# Substitutions in a nanobody against a DUF4154 domain-containing protein

The target was a DUF4154 domain-containing protein from Chromatiaceae.

Target sequence: MFDAPTRGRIGRALWLALCLTCVALPGTAGESADLTRGLKVAYLYNFTRFVEWPRQAAEVPFVIAVIGDDPLAAALRQLEREGRRVGAAPIRIVQADAVAQIGDARILFVGTAAAARLPAILEAVADRPVLLVGDSPGFVGHGVAINFFLKPDILGEGERLRFAIDPRALQGRGLKVSSRLYDVAELVR

Starting nanobody, numbered sequentially along the chain: DVQLVESGGGLVQPGGSLRLSCAYSGSSSGIFSRDWYRQAPGKERELVAGIFSLPLFPADSTNYADSVKGRFTISRDSAKNTVYLQMNSLKPEDTAVYYCNAQYATSRSLLSYWGQGTQVTVSS

Predicted structure:
Amino acid sequence: MFDAPTRGRIGRALWLALCLTCVALPGTAGESADLTRGLKVAYLYNFTRFVEWPRQAAEVPFVIAVIGDDPLAAALRQLEREGRRVGAAPIRIVQADAVAQIGDARILFVGTAAAARLPAILEAVADRPVLLVGDSPGFVGHGVAINFFLKPDILGEGERLRFAIDPRALQGRGLKVSSRLYDVAELVR
Amino acid sequence: DVQLVESGGGLVQPGGSLRLSCAYSGSSSGIFSRDWYRQAPGKERELVAGIFSLPLFPADSTNYADSVKGRFTISRDSAKNTVYLQMNSLKPEDTAVYYCNAQYATSRSLLSYWGQGTQVTVSS
């Protein structure tokens, strides 16, 4: 149980201001300490090797769209700069402000800054062959197919990036997912 | 930093075989993906085959481009720090420069290291 410092000397208003200061600072530990962005890029790219999308015409880009995480979108653009492809399809990164801007995205990443918009995003992409990926704690069991999280490394120091997979969020999307991805994910029931 | 050196390219008749090698030197700790790409004249570079050792996966995974499945085999010798591409039943459309590639994740981004390429020519 984590309490405010001794309350006898610090009033509730000061405690709230300290909490707001912590929240208002980039001192939300997750954002300022997101040392896993490169791993998220690596996993997002490599999910294309464990997930099969319905076929599209040749030369149609494989779009990875990002809503609510500009730094991740910028990191993903390295895939474009290196001419990376999924099969014959060139990878394109779309940094979107709204779900209407994602086009025919095959992967949609919903960042923490867009977490409140998840219900509307889910409605807009219902039944489309889009792999929904996020990293907000509130996404688990709420329609996101794959959700990243940090777990303490029991044998070492620091934290290890993990992901949960929700089979129900994949139903009706026409995606085929390798059993090997399920073997390493934390399964949402 | 990782340095990659390809070898084993050459001229071969249709139906023939070649084995490409990619030796990884330097600091190779932390590489999670080791891939072969190819680029034919006038075409974009494409993935041919890859071996992935993602942090959560207990064993290496492989995948292949549809055009080479059943004909090409990627393998790795960890003791020699070398990745091989065995190419069987070669076709003229397999003619390309073949590149090996390694992927390494930093805290901020994905880094890639590329070899110099080795020419494979399939000609009757």

All structures and effects on binding described here were computed, reflecting a model's assessment of the interface rather than any measurement.

## D35S

The first trial, D35S, replaced the CDR1 aspartate that formed a salt bridge with target Arg49. It was predicted to be neutral, and the starting design remained the current lead. Ser35 only grazed target Arg84, but the pose shifted and binder Ser61 hydrogen-bonded to Arg49, perhaps compensating for the lost bridge.

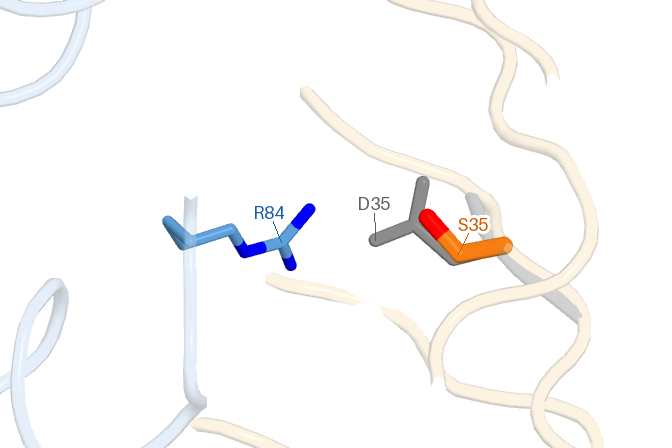
D35S beside target Arg84, with the old binder laid onto the new pose, the old side chain gray, the new one orange and target residues blue. In every panel, a dashed line is a polar contact in that particular model; a bond that most other predictions lack is treated as absent in the text.

## P55G/L110D

In CDR2, Pro55 brushed target Leu39 and Tyr43, while Leu110 in CDR3 packed against target Val41 and Ala42. P55G/L110D was predicted to weaken binding. The model could not place this variant reliably. Either a loosened loop or a charge against nonpolar residues could have been responsible.

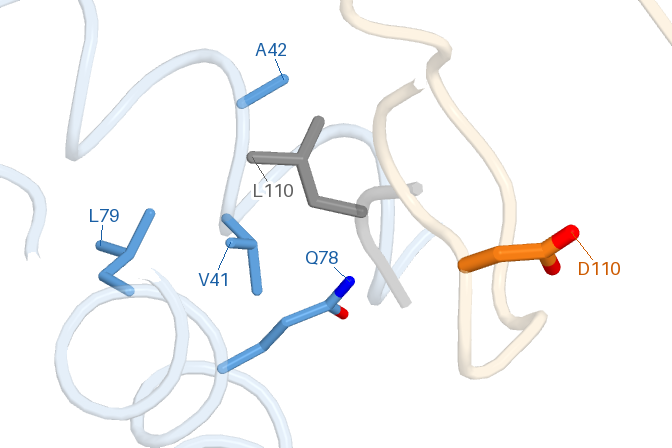
L110D laid onto the earlier pose, with target Val41, Ala42, Gln78 and Leu79.

## A105M

A105M enlarged a CDR3 alanine that rested on Gly38 and Leu39 of a target helix. The variant was less likely to bind, by the model, and had no dependable pose. Methionine probably needed more room than this close approach allowed.

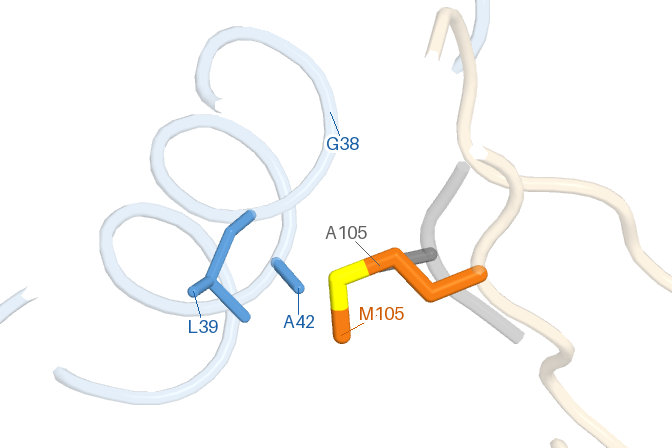
A105M with target Gly38, Leu39 and Ala42.

## L56Y

L56Y altered a CDR2 leucine lying against target Arg162 and Phe163. The score was essentially unchanged, and the substitution was not kept. Tyr56 packed on target Arg160 and Arg162, apparently exchanging one set of contacts for a comparable one.

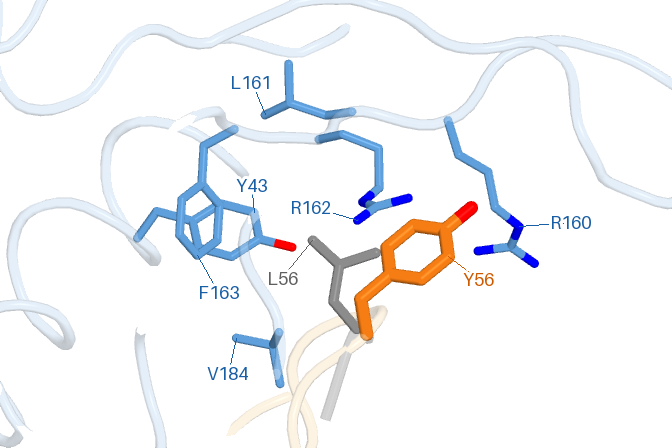
L56Y near target Tyr43, Arg160, Arg162 and Phe163.

## L110V

L110V shortened the side chain that met target Val41 and Ala42. It was predicted to stabilize the complex greatly and became the current lead. Val110 sat on target Gly38 and Val41, and the pose shifted: binder Tyr37 packed on target Arg84, Pro55 settled on target Leu39, and the Leu56 backbone hydrogen-bonded to target Tyr43. A smaller, still nonpolar residue may have let the nanobody seat better along the helix.

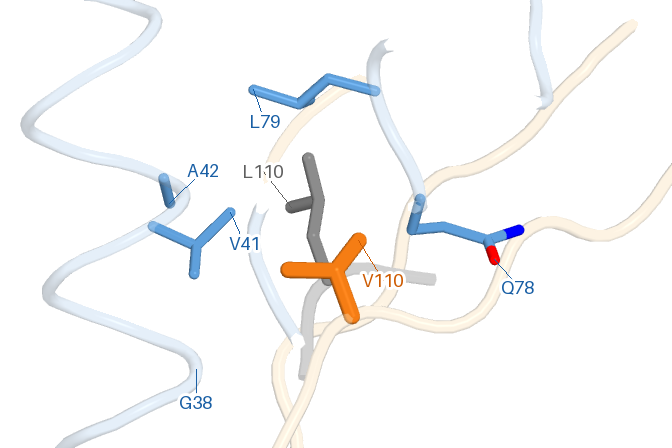
L110V with target Gly38, Val41, Ala42 and Gln78.

## F57L/S112H

Phe57 in CDR2 contacted target Tyr43, Phe50 and Val184, and Ser112 in CDR3 lay against target Glu82. F57L/S112H was far inferior by the score. No reliable pose emerged, so the contacts could not show whether losing the aromatic ring or adding a bulky histidine mattered more.

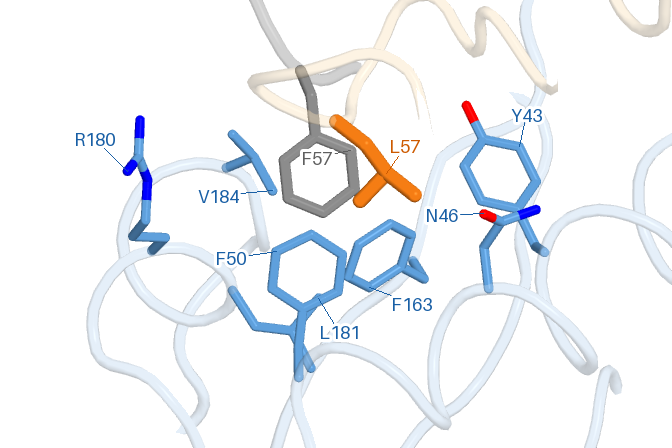
F57L with target Tyr43, Phe50, Leu181 and Val184.

## S107F

S107F changed a CDR3 serine that touched target Leu35 and shared a backbone hydrogen bond with target Arg37. The model predicted weaker binding. Phe107 still packed on Leu35, but the backbone bond disappeared, as did the contact between binder Ser112 and target Glu82. The large ring may have kept the two main chains apart.

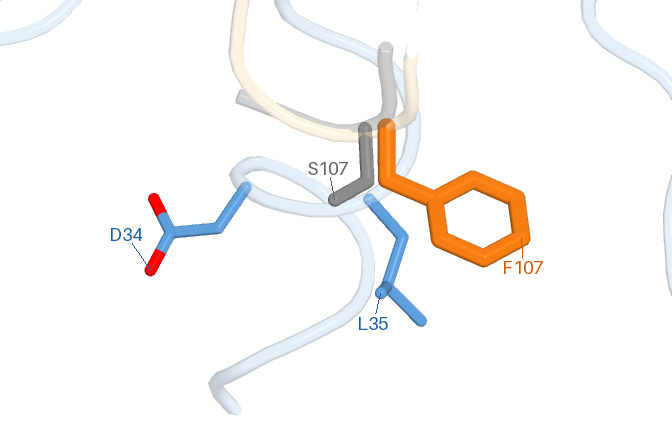
S107F beside target Asp34 and Leu35.

## F52Q

F52Q replaced a CDR2 phenylalanine packed against target Arg49. Predicted to be beneficial, it joined L110V in the current lead. Gln52 lay on target Tyr45 and Asn46 in a shifted pose. Binder Ser33 gained a hydrogen bond to target Arg84 and Phe57 reached target Leu181, although some other contacts with Arg84 were lost. A flexible amide plausibly suited this polar part of the helix better than a rigid ring.

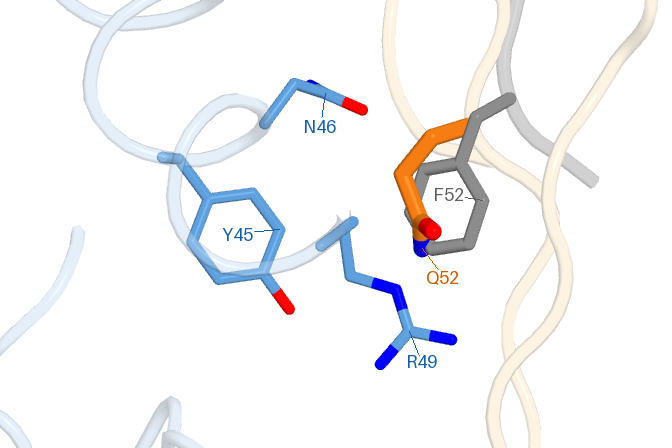
F52Q with target Tyr45, Asn46 and Arg49.

## L56Y/R108N

Leu56 now packed on target Tyr43, Arg162 and Phe163 and hydrogen-bonded to Tyr43 through its backbone. In CDR3, the Arg108 backbone bonded to target Arg37. L56Y/R108N was predicted to destabilize the complex. Tyr56 left Tyr43 and Phe163 for a hydrogen bond with target Arg160, while Asn108 still bonded to Arg37. This trial alone could not apportion the loss.

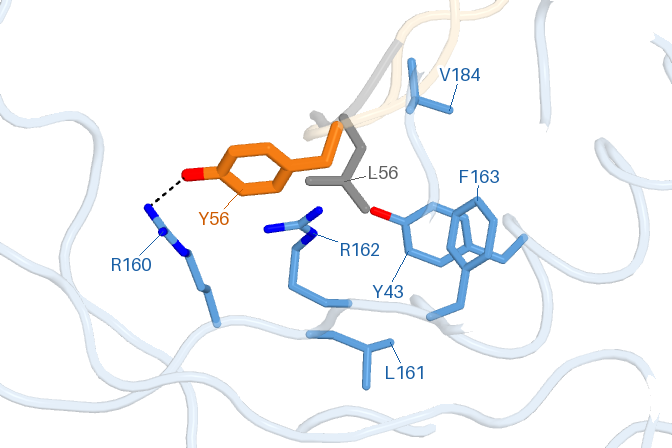
L56Y near target Tyr43, Arg160, Arg162 and Phe163.

## A105V

A105V added two methyl groups to the alanine facing target Gly38 and Leu39. The result was inferior by the score. Val105 kept both contacts, but the backbone bond to Gly38 passed from binder Thr106 to Ser107, and Phe57 lost target Leu181. Even modest extra bulk seemed to disturb the fit.

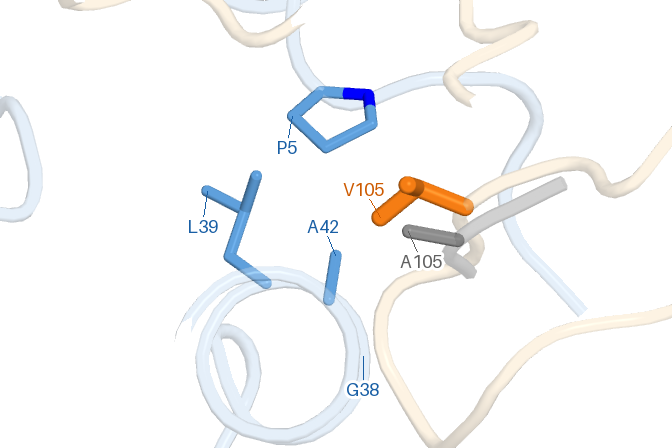
A105V with target Gly38, Leu39 and Ala42.

## L56Y

L56Y was next made alone on the current lead, where the leucine contacted target Tyr43, Arg162 and Phe163. It was predicted to be deleterious. Tyr56 again packed on target Arg160 and Arg162, giving up Tyr43 and Phe163. The earlier neutral exchange may have become costly because the leucine had since gained contacts with Tyr43.

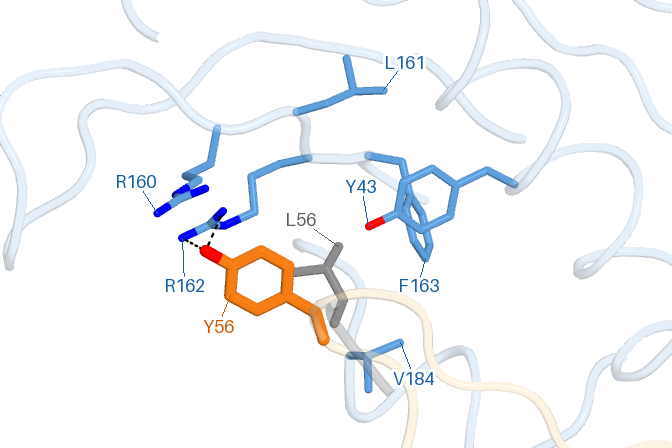
L56Y with target Tyr43, Arg160, Arg162 and Phe163.

## Q103D

Gln103 in CDR3 lay against target Arg84. With Q103D, the nanobody was less likely to bind, by the model. Asp103 did form a salt bridge with Arg84, while binder Gln52 moved from target Asn46 to Arg49. The bridge may not have repaid the cost of stripping water from a carboxylate, though the contacts gave no clear explanation.

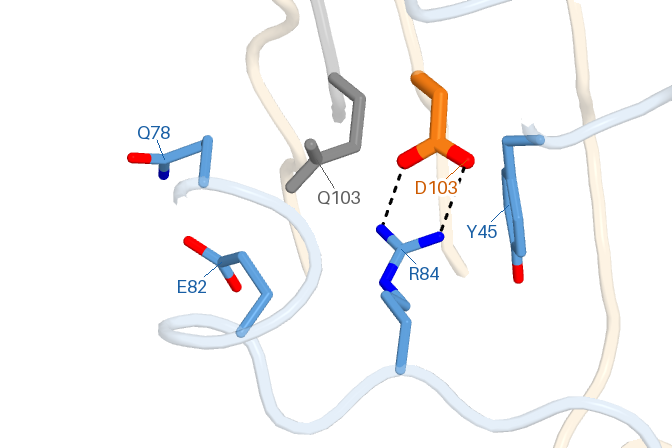
Q103D with target Tyr45, Glu82 and Arg84.

## R108K

R108K exchanged one basic residue for another where the binder backbone bonded to target Arg37. It was predicted to leave binding about the same and was not carried forward. Lys108 kept that bond, suggesting that arginine's guanidinium group was dispensable.

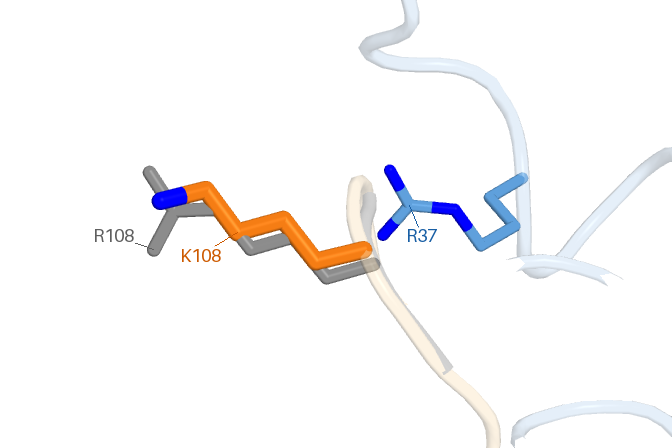
R108K beside target Arg37.

## F57S/S107P

Phe57 covered target Tyr43, Phe50, Leu181 and Val184, while Ser107 touched target Leu35 and bonded to the Arg37 backbone. F57S/S107P was predicted to strengthen binding, and both substitutions entered the current lead. Ser57 retained only Val184. Pro107 stayed on Leu35, with main-chain hydrogen bonds around it now involving target Thr36, Arg37 and Gly38, and the binder Ser53 backbone gained a bond to target Asn46. Proline may have stiffened CDR3 in a suitable shape, or serine may have freed CDR2 to repack, but neither was tested alone.

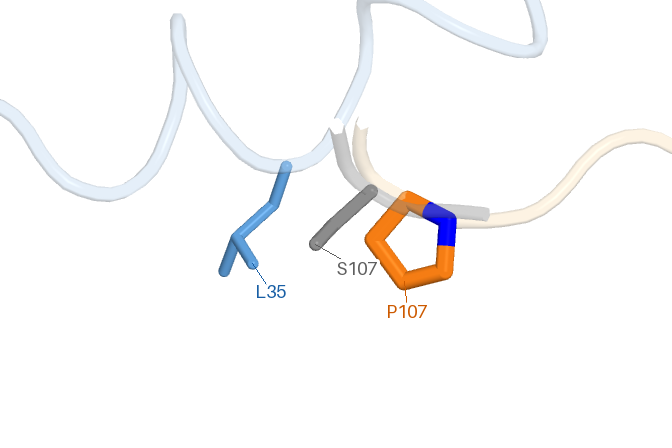
S107P beside target Leu35.

## L54D

L54D changed the CDR2 leucine that now packed among target Tyr43, Asn46, Phe50, Leu181 and Val184, its backbone bonded to Asn46. It was predicted to destabilize the complex severely, and the model found no convincing pose. Burying a carboxylate in this largely hydrophobic patch was the likely problem.

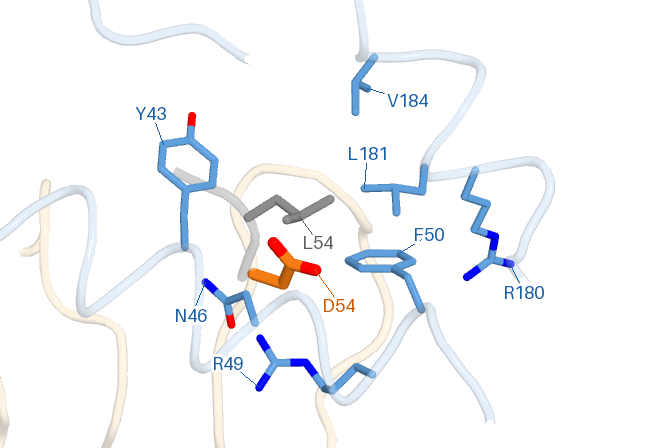
L54D among target Tyr43, Asn46, Phe50, Leu181 and Val184.

## R108N

R108N, now on its own, replaced the arginine whose backbone bonded to target Arg37. It was predicted to be strongly deleterious. Asn108 made a hydrogen bond to Arg37, but the pose shifted and CDR2 lost its bonds from Gln52 to target Arg49 and from Leu54 to target Asn46. Since lysine had been tolerated, length or positive charge may have helped position CDR3.

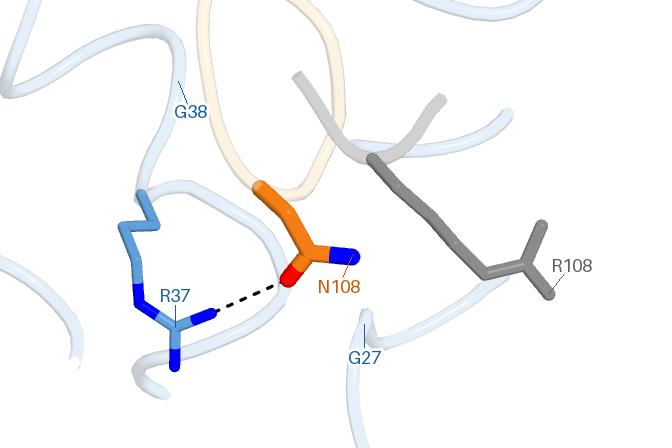
R108N with target Arg37 and Gly38, the old binder laid onto the new pose.

## A105V

A105V was repeated on the current lead, whose alanine still rested on target Gly38 and Leu39. This variant was much less likely to bind, by the model, and could not be positioned with confidence. The neighboring Pro107 may have left the loop less able to absorb extra bulk.

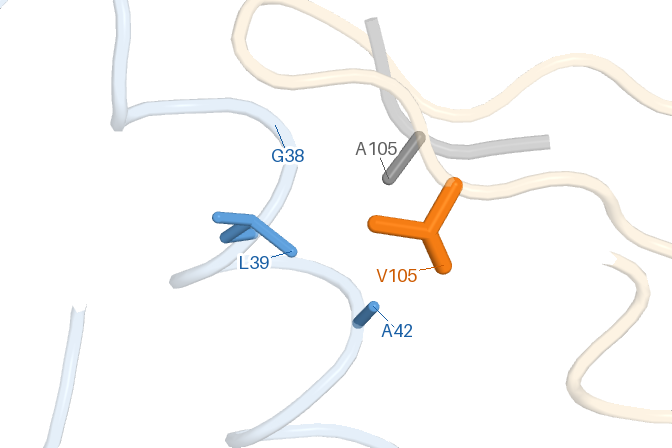
A105V facing target Gly38, Leu39 and Ala42.

## R108N/L111A

R108N/L111A changed Arg108, with its backbone bond to target Arg37, and Leu111, which had no consistent target contact. The pair was predicted to weaken binding greatly. In a shifted pose, Asn108 only skimmed target Arg37 and Ala75, Ala111 grazed target Glu82, and binder Phe32 and Gln52 both left target Tyr45. R108N alone had caused a large drop, so the effect of L111A remained unclear.

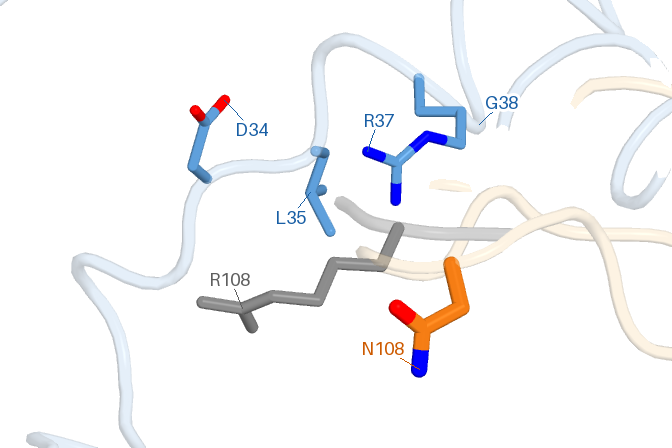
R108N with target Leu35, Arg37 and Gly38.

## What this target wants from a binder

The best design carried F52Q/F57S/S107P/L110V. It was far superior to the start by the score, and its interface was modelled with confidence.

Final sequence: DVQLVESGGGLVQPGGSLRLSCAYSGSSSGIFSRDWYRQAPGKERELVAGIQSLPLSPADSTNYADSVKGRFTISRDSAKNTVYLQMNSLKPEDTAVYYCNAQYATPRSVLSYWGQGTQVTVSS

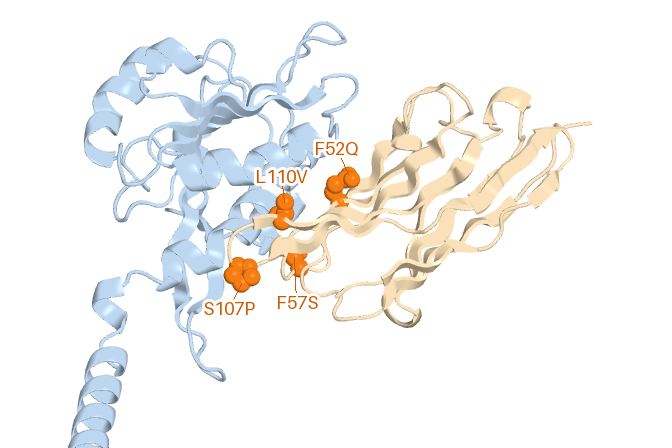
The final complex, with the target pale blue, the binder pale orange and side chains that differ from the start as orange spheres.

The predictions favored a compact CDR3 against the target helix from Leu35 to Ala42: alanine at 105, valine at 110, and a backbone around 107 able to hydrogen-bond to the target's main chain. Proline suited 107, at least alongside Ser57. Position 108 favored a long basic side chain.

In CDR2, the model favored hydrophobic Leu54 in the patch formed by target Tyr43, Phe50, Leu181 and Val184, and glutamine at 52 against target Tyr45 and Arg49. Binder Asp35, Tyr37, Asn101 and Gln103 surrounded target Arg84, and Ser112 bonded to target Glu82, though most of these were not tested individually.

The predictions argued against more bulk at 105, phenylalanine at 107, asparagine at 108 and aspartate at 54 or 103, while tyrosine at 56 was neutral at best. Overall, they favored close helix packing and backbone hydrogen bonds over larger side chains or an added salt bridge.